User: The starting design is a 94-residue minibinder against a two-component system response regulator from Verrucomicrobiota, possibly one domain of it.

Target: MKQRLLIVDDEPQIRELLGMFLEQKGFEIYRAGTAQECLDRVKASHPDLVVLDINLAGEDGLEVLVQIKELRPITKVVMLTGMGFLEDLLKEALNKGADGYVSKVLPMDELLAAIRRILPAA

Starting design: GMTIIELLERMLRKAKEAQKEYPDNRVLRVLIGYLEYALKYFKENGLDVDVDSDEDDEVGSRFARNVLDVIEFFVEKLKQDPKLADFGRNLFND

Co-folded model of the target and the binder:
Amino acid sequence: MKQRLLIVDDEPQIRELLGMFLEQKGFEIYRAGTAQECLDRVKASHPDLVVLDINLAGEDGLEVLVQIKELRPITKVVMLTGMGFLEDLLKEALNKGADGYVSKVLPMDELLAAIRRILPAA
Amino acid sequence: GMTIIELLERMLRKAKEAQKEYPDNRVLRVLIGYLEYALKYFKENGLDVDVDSDEDDEVGSRFARNVLDVIEFFVEKLKQDPKLADFGRNLFND
Repeated sequence: MKQRLLIVDDEPQIRELLGMFLEQKGFEIYRAGTAQECLDRVKASHPDLVVLDINLAGEDGLEVLVQIKELRPITKVVMLTGMGFLEDLLKEALNKGADGYVSKVLPMDELLAAIRRILPAA
Repeated sequence: GMTIIELLERMLRKAKEAQKEYPDNRVLRVLIGYLEYALKYFKENGLDVDVDSDEDDEVGSRFARNVLDVIEFFVEKLKQDPKLADFGRNLFND
């Protein structure tokens, strides 16, 4: 049974890149480009893990993180950060319940490794 | 030595030329989008490094290597399509 991932990023090219990569690794991929789409997809599809961009097109990804955890506390969340992401924001994400974080500029295998550490082996 | 911006610009031109022949190909569309994203990032951050440089501690060189690794992922996907395999094999080439 494939584990379900929701990729949330307002950059469609990044969303499609990560989707292609993770599909190839055996995951079932759902996509969202906005906070509302993310929350709707969490309600409808019950993803096992959400890959969530902290900078979501003028929306605060940390607020979306809080909302995901309120809707479904069991849903895991890995934050995606930019190269210039500040340590204070990482600490805040962890305090708000993020299960991990990965920079968008690291090799995609780093994201895969973070996901595997967080989701139980099937 | 070619710089990362020069290399990415060349790849983008080749990818856009291939797109004229295959305008609805998803892999090409995503590759072009990624190349545009990476070019914007290097230009805005002033990170134009020589691709022949092997200095692992420089931020620009590490990021450039990571970007090239992502492009290799696209190359492998392109090689799976007989119509685009030659383009994929030659994407890094002059």

How does it sit?

Model: All structures and outcomes here are predictions, with no measured affinities behind them. The binder's second and third helices cover a largely hydrophobic surface. Its Val30, Tyr34, Val70, Phe73 and Phe74 gather around target Leu17, while its Tyr41, Val59 and Phe63 meet Met83 in a target loop. This is the first working design, the reference for each variant until one replaces it.

User: What does F63Y do?

Model: Phe63, on the binder's third helix, rests against target Met83 and Val105. The variant ranks far lower, with no reliable bound arrangement. The added hydroxyl may be costly to bury between nonpolar side chains.

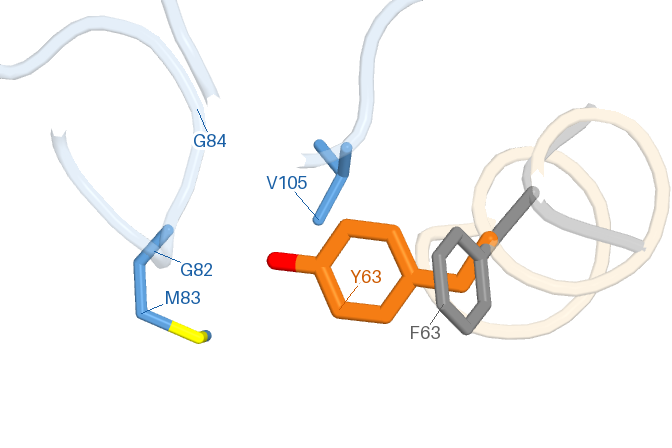
F63Y beside target Met83 and Val105, with the old side chain gray, the new one orange and target residues blue. The close-ups each come from a single predicted structure, whose polar contacts are dashed; some don't hold up in repeat predictions, and the text doesn't count them.

User: And V30I?

Model: Val30, on the binder's second helix, touches target Glu16, Leu17 and Met20. Isoleucine ranks much lower, and the binder's placement becomes uncertain. Even one extra methyl group may crowd this spot.

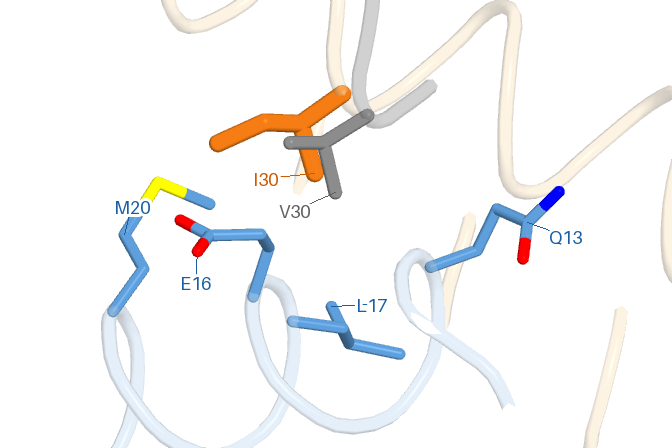
V30I with target Glu16, Leu17 and Met20.

User: What about Y41E with F63A?

Model: Binder Tyr41, on the second helix, shares target Met83 with binder Phe63, which also meets target Val105. The ranking hardly moves, so neither substitution is kept. Glu41 still contacts Met83, and Ala63 only grazes Val105. Binder Phe42 and Leu47 now reach Met83, and binder Asn66 meets target Leu106, which may compensate for the missing rings.

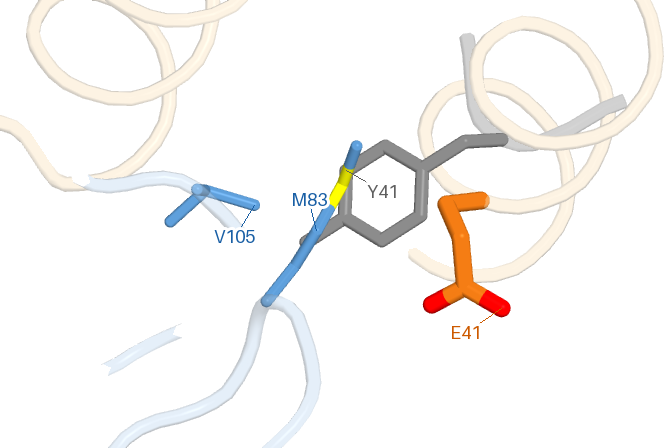
Y41E with target Met83 and Val105.

User: How does V30K fare?

Model: This replaces the binder valine lying against target Glu16, Leu17 and Met20. It ranks far lower, and no dependable complex emerges. Lysine could in principle pair with Glu16, but together with the isoleucine result, this suggests a site suited to a small side chain.

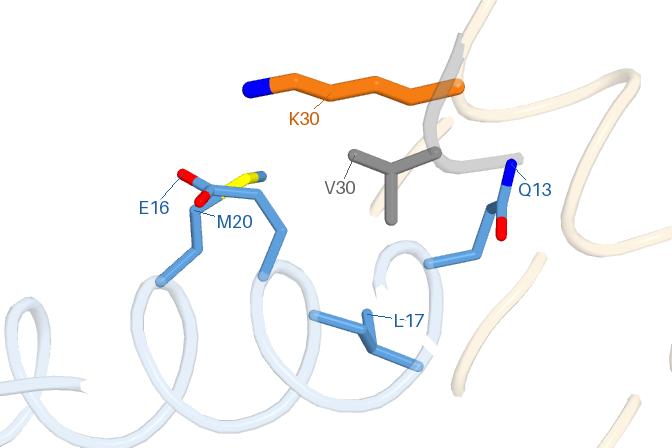
V30K with target Glu16, Leu17 and Met20.

User: And R62Y with N66I?

Model: On the binder's third helix, Arg62 has no consistent target contact and Asn66 leans on target Pro107. The pair ranks much lower, leaving the binding mode unresolved. Isoleucine cannot offer the loop's backbone the side-chain hydrogen bonds that asparagine can, but the bulky tyrosine could equally be responsible.

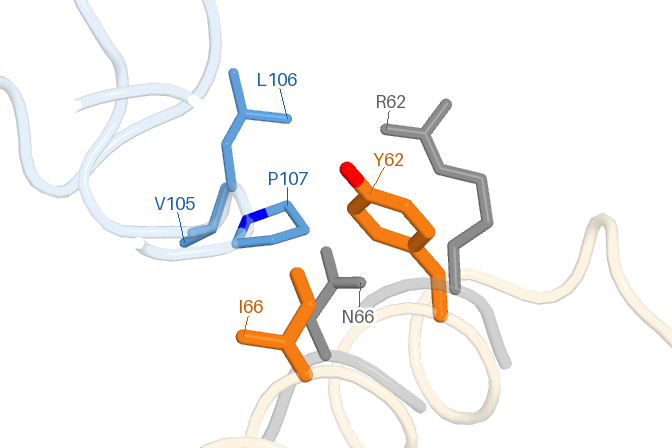
R62Y and N66I with target Val105, Leu106 and Pro107.

User: What happens with Y34T?

Model: Binder Tyr34, on the second helix, covers target Leu17. Threonine puts the variant far lower, without a trustworthy placement. Its short side chain probably cannot span the hydrophobic surface that the ring shields.

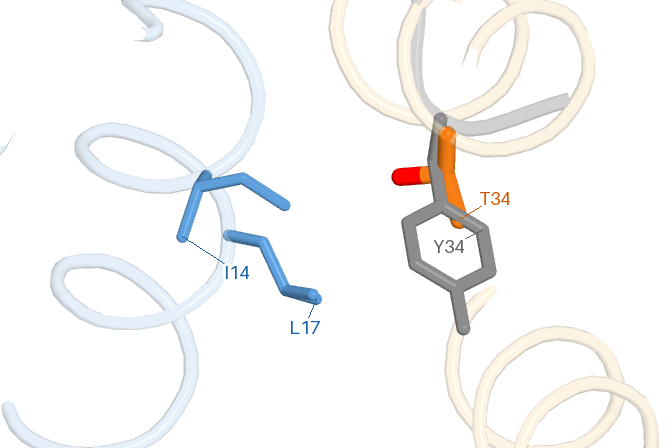
Y34T laid onto the earlier design's pose, with target Ile14 and Leu17.

User: And R26F?

Model: Arg26, on the binder's second helix, lies along target Met20, near the like charge of target Arg31. The variant ranks much lower. With no clear docking, there are no contacts to explain why. Whatever repulsion is relieved, this edge may need a flexible, polar residue.

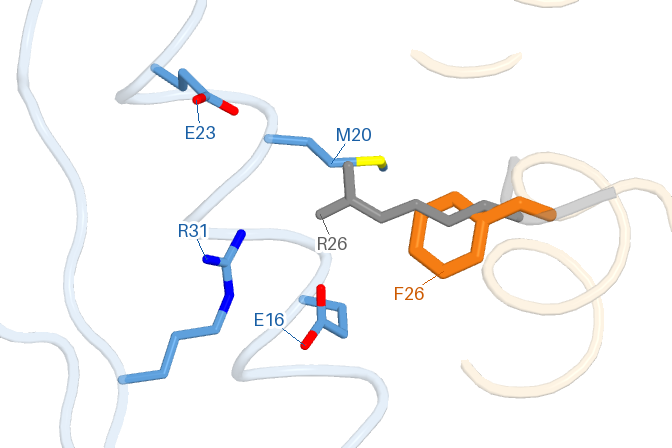
R26F with target Glu16, Met20, Glu23 and Arg31.

User: What does K77T do?

Model: Lys77, on the binder's third helix, rests on target Met20. This variant ranks far higher and becomes the working design. Thr77 only brushes target Gln24, but binder Phe73 now packs against Gln24 and binder Phe74 against Met20. The shorter side chain plausibly lets these rings settle closer.

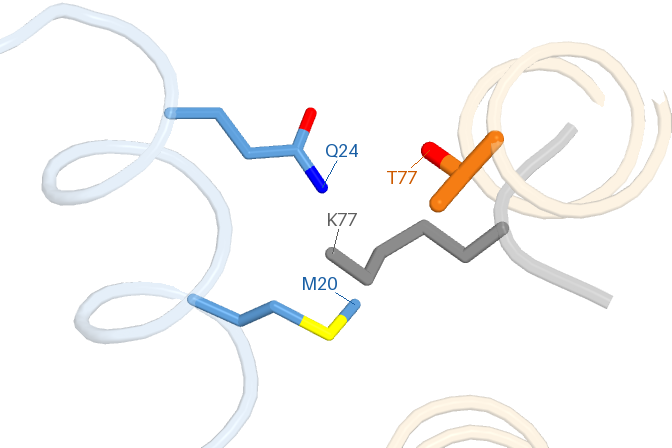
K77T with target Met20 and Gln24.

User: How about Y37L?

Model: In the working design, Tyr37 on the second helix spans target Glu11, Gln13 and Ile14. Leucine ranks lower. It keeps Gln13 and Ile14 but misses Glu11, and binder Tyr34 loses Ile14. The longer aromatic side chain seems to provide reach and support its neighbour.

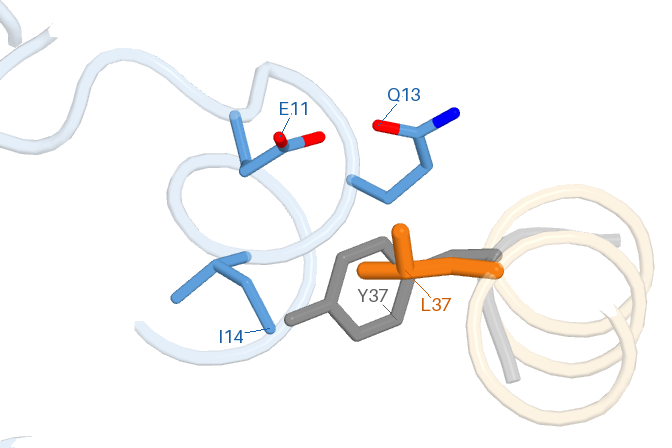
Y37L with target Glu11, Gln13 and Ile14.

User: And S61V with T77S?

Model: On the binder's third helix, Ser61 makes no lasting target contact and Thr77 skims target Gln24. Together the substitutions rank lower. Val61 stays off the target and Ser77 still skims Gln24. Binder Arg26 gains a salt bridge to target Glu16, and binder Asn66 a hydrogen bond to the backbone of target Leu106, so the contacts do not explain the drop.

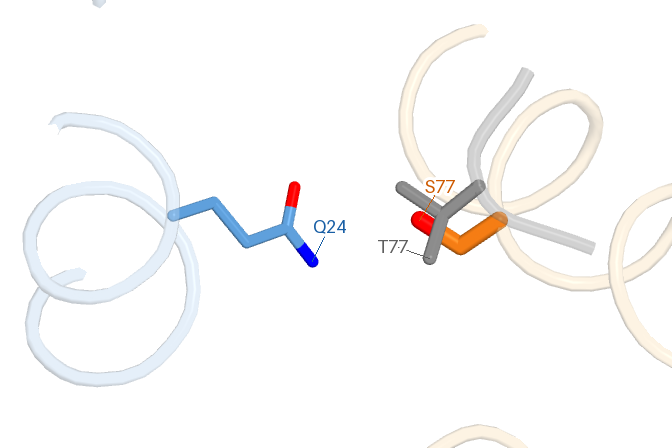
T77S with target Gln24.

User: What about Y41K with L47I?

Model: Binder Tyr41 lies against target Met83, while Leu47, in a binder loop, has no regular target partner. The pair ranks higher, and both join K77T in the working design. Lys41 lightly touches target Glu11, and Ile47 just reaches Met83. Lysine may benefit from the nearby negative charge, though no salt bridge appears and neither substitution can be credited alone.

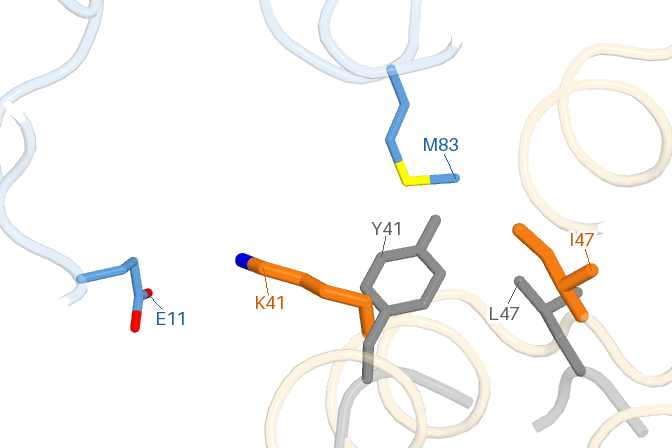
Y41K and L47I with target Glu11 and Met83.

User: How does F74Q fare?

Model: Phe74, on the binder's third helix, covers target Leu17 and Met20. Glutamine ranks far lower and yields no convincing complex. A polar amide is probably a poor substitute for a ring over these greasy side chains.

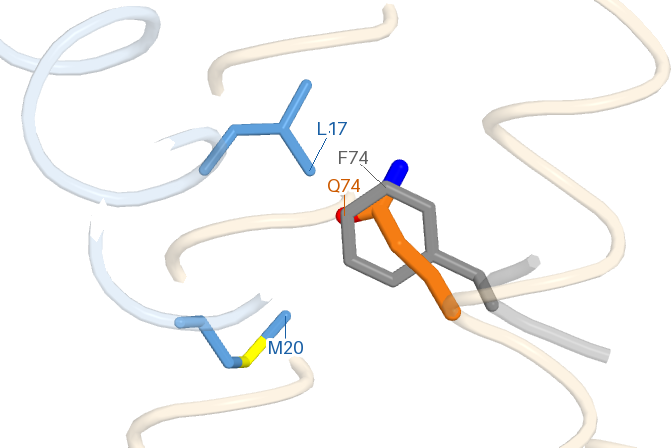
F74Q with target Leu17 and Met20.

User: And V59Y with F63V?

Model: Both of these third-helix binder residues contact target Met83, and Phe63 also meets target Val105. The result is a lower ranking. Both replacements keep Met83, and Tyr59 hydrogen-bonds to the backbone of target Gly84, but Val63 no longer reaches Val105. That loss may matter, although alanine at 63 is tolerated alongside Y41E, so the bulk of Tyr59 is also a candidate.

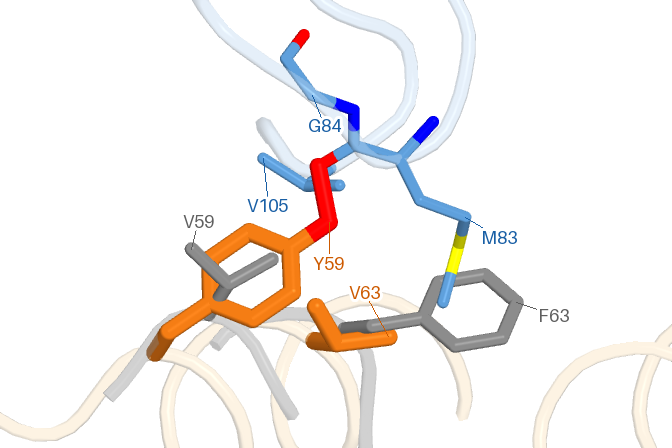
V59Y and F63V with target Met83, Gly84 and Val105.

User: What does A38Q do?

Model: Ala38, on the binder's second helix, has no persistent contact with the target. The variant ranks lower. Gln38 grazes target Ile14, while binder Tyr34 loses its packing there. The larger side chain may disturb a more useful neighbour.

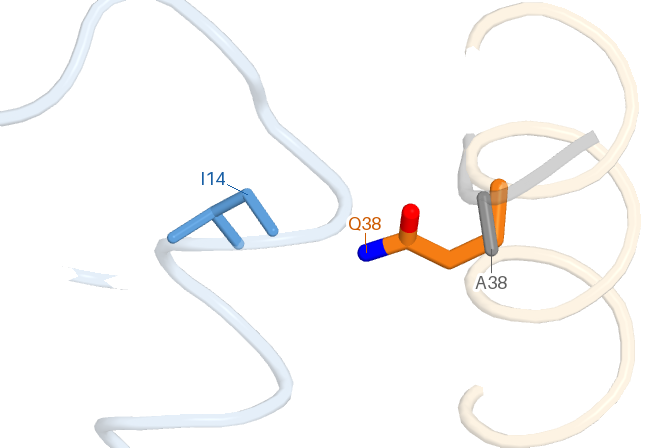
A38Q with target Ile14.

User: And R29L with F73M?

Model: Binder Arg29 just touches target Glu16, while binder Phe73, on the third helix, nestles among target Leu17, Met20, Phe21, Gln24 and Met108. This pair ranks much lower, with no settled binding position. Flexible methionine may fill that hollow less well than a flat ring, but its effect cannot be separated from that of R29L.

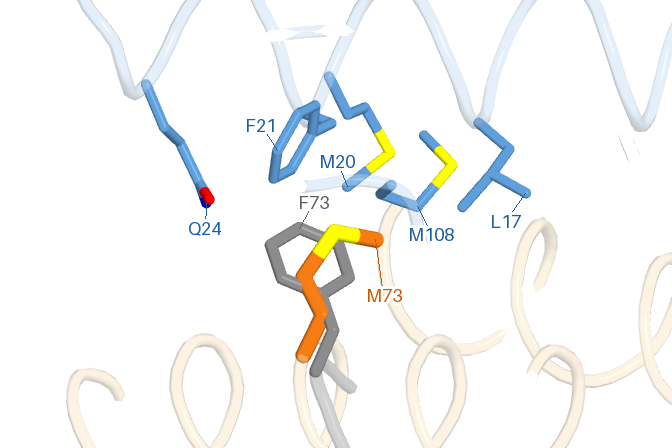
F73M with target Leu17, Met20, Phe21, Gln24 and Met108.

User: What about R62L with V70N?

Model: On the binder's third helix, Arg62 brushes target Val105, and Val70 contacts target Leu17 and Met108. The variant ranks about level, and the working design stands. Leu62 packs against Val105, while Asn70 keeps only Leu17. Binder Phe63 loses Val105 and binder Phe74 loses target Met20, but binder Val27 picks up Met20 and binder Arg26 forms a salt bridge with target Glu16. Gains and losses may roughly cancel.

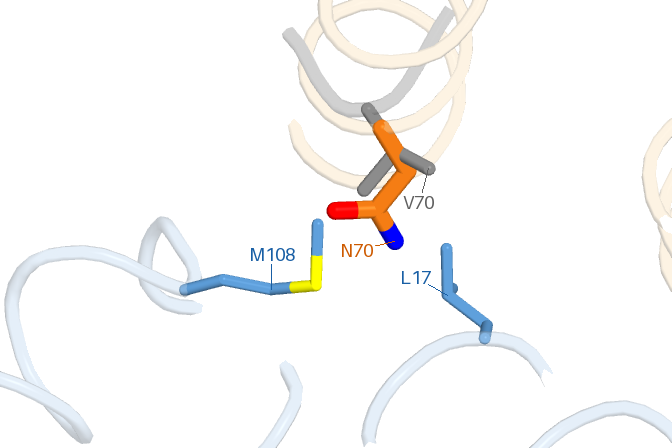
V70N with target Leu17 and Met108.

User: Which design is best overall?

Model: The one carrying Y41K, L47I and K77T, which ranks far higher than the start and has a confidently predicted interface.

Final design: GMTIIELLERMLRKAKEAQKEYPDNRVLRVLIGYLEYALKKFKENGIDVDVDSDEDDEVGSRFARNVLDVIEFFVETLKQDPKLADFGRNLFND

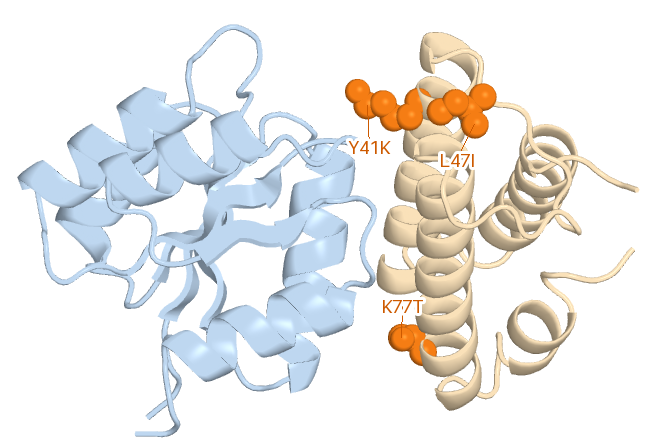
The final complex, with the target pale blue, the binder pale orange and the Y41K, L47I and K77T side chains as orange spheres.

User: What does this target want from a binder?

Model: The predictions favor close hydrophobic cover of target Leu17 and Met20, supplied by a small Val30 and aromatic Tyr34, Phe73 and Phe74 on the binder. Binder Tyr37 extends that cover toward target Glu11 and Ile14. Along the target's loops, binder Val59 and Phe63 meet target Met83, and the amide of binder Asn66 hydrogen-bonds to the backbone of target Lys104 and Leu106.

At the edges, they favor binder Arg26, which forms a salt bridge with target Glu23 in the final design, threonine over lysine at 77, and Lys41 together with Ile47.

On the binder, they argue against enlarging Val30 or Ala38, removing the rings at 34, 37 or 74, putting phenylalanine at 26, or adding a hydroxyl to Phe63. The evidence for Asn66 and Phe73 rests on contacts and paired substitutions, while positions 63 and 70 tolerate some change in combination. A new hydrogen bond or salt bridge does not by itself ensure a higher ranking.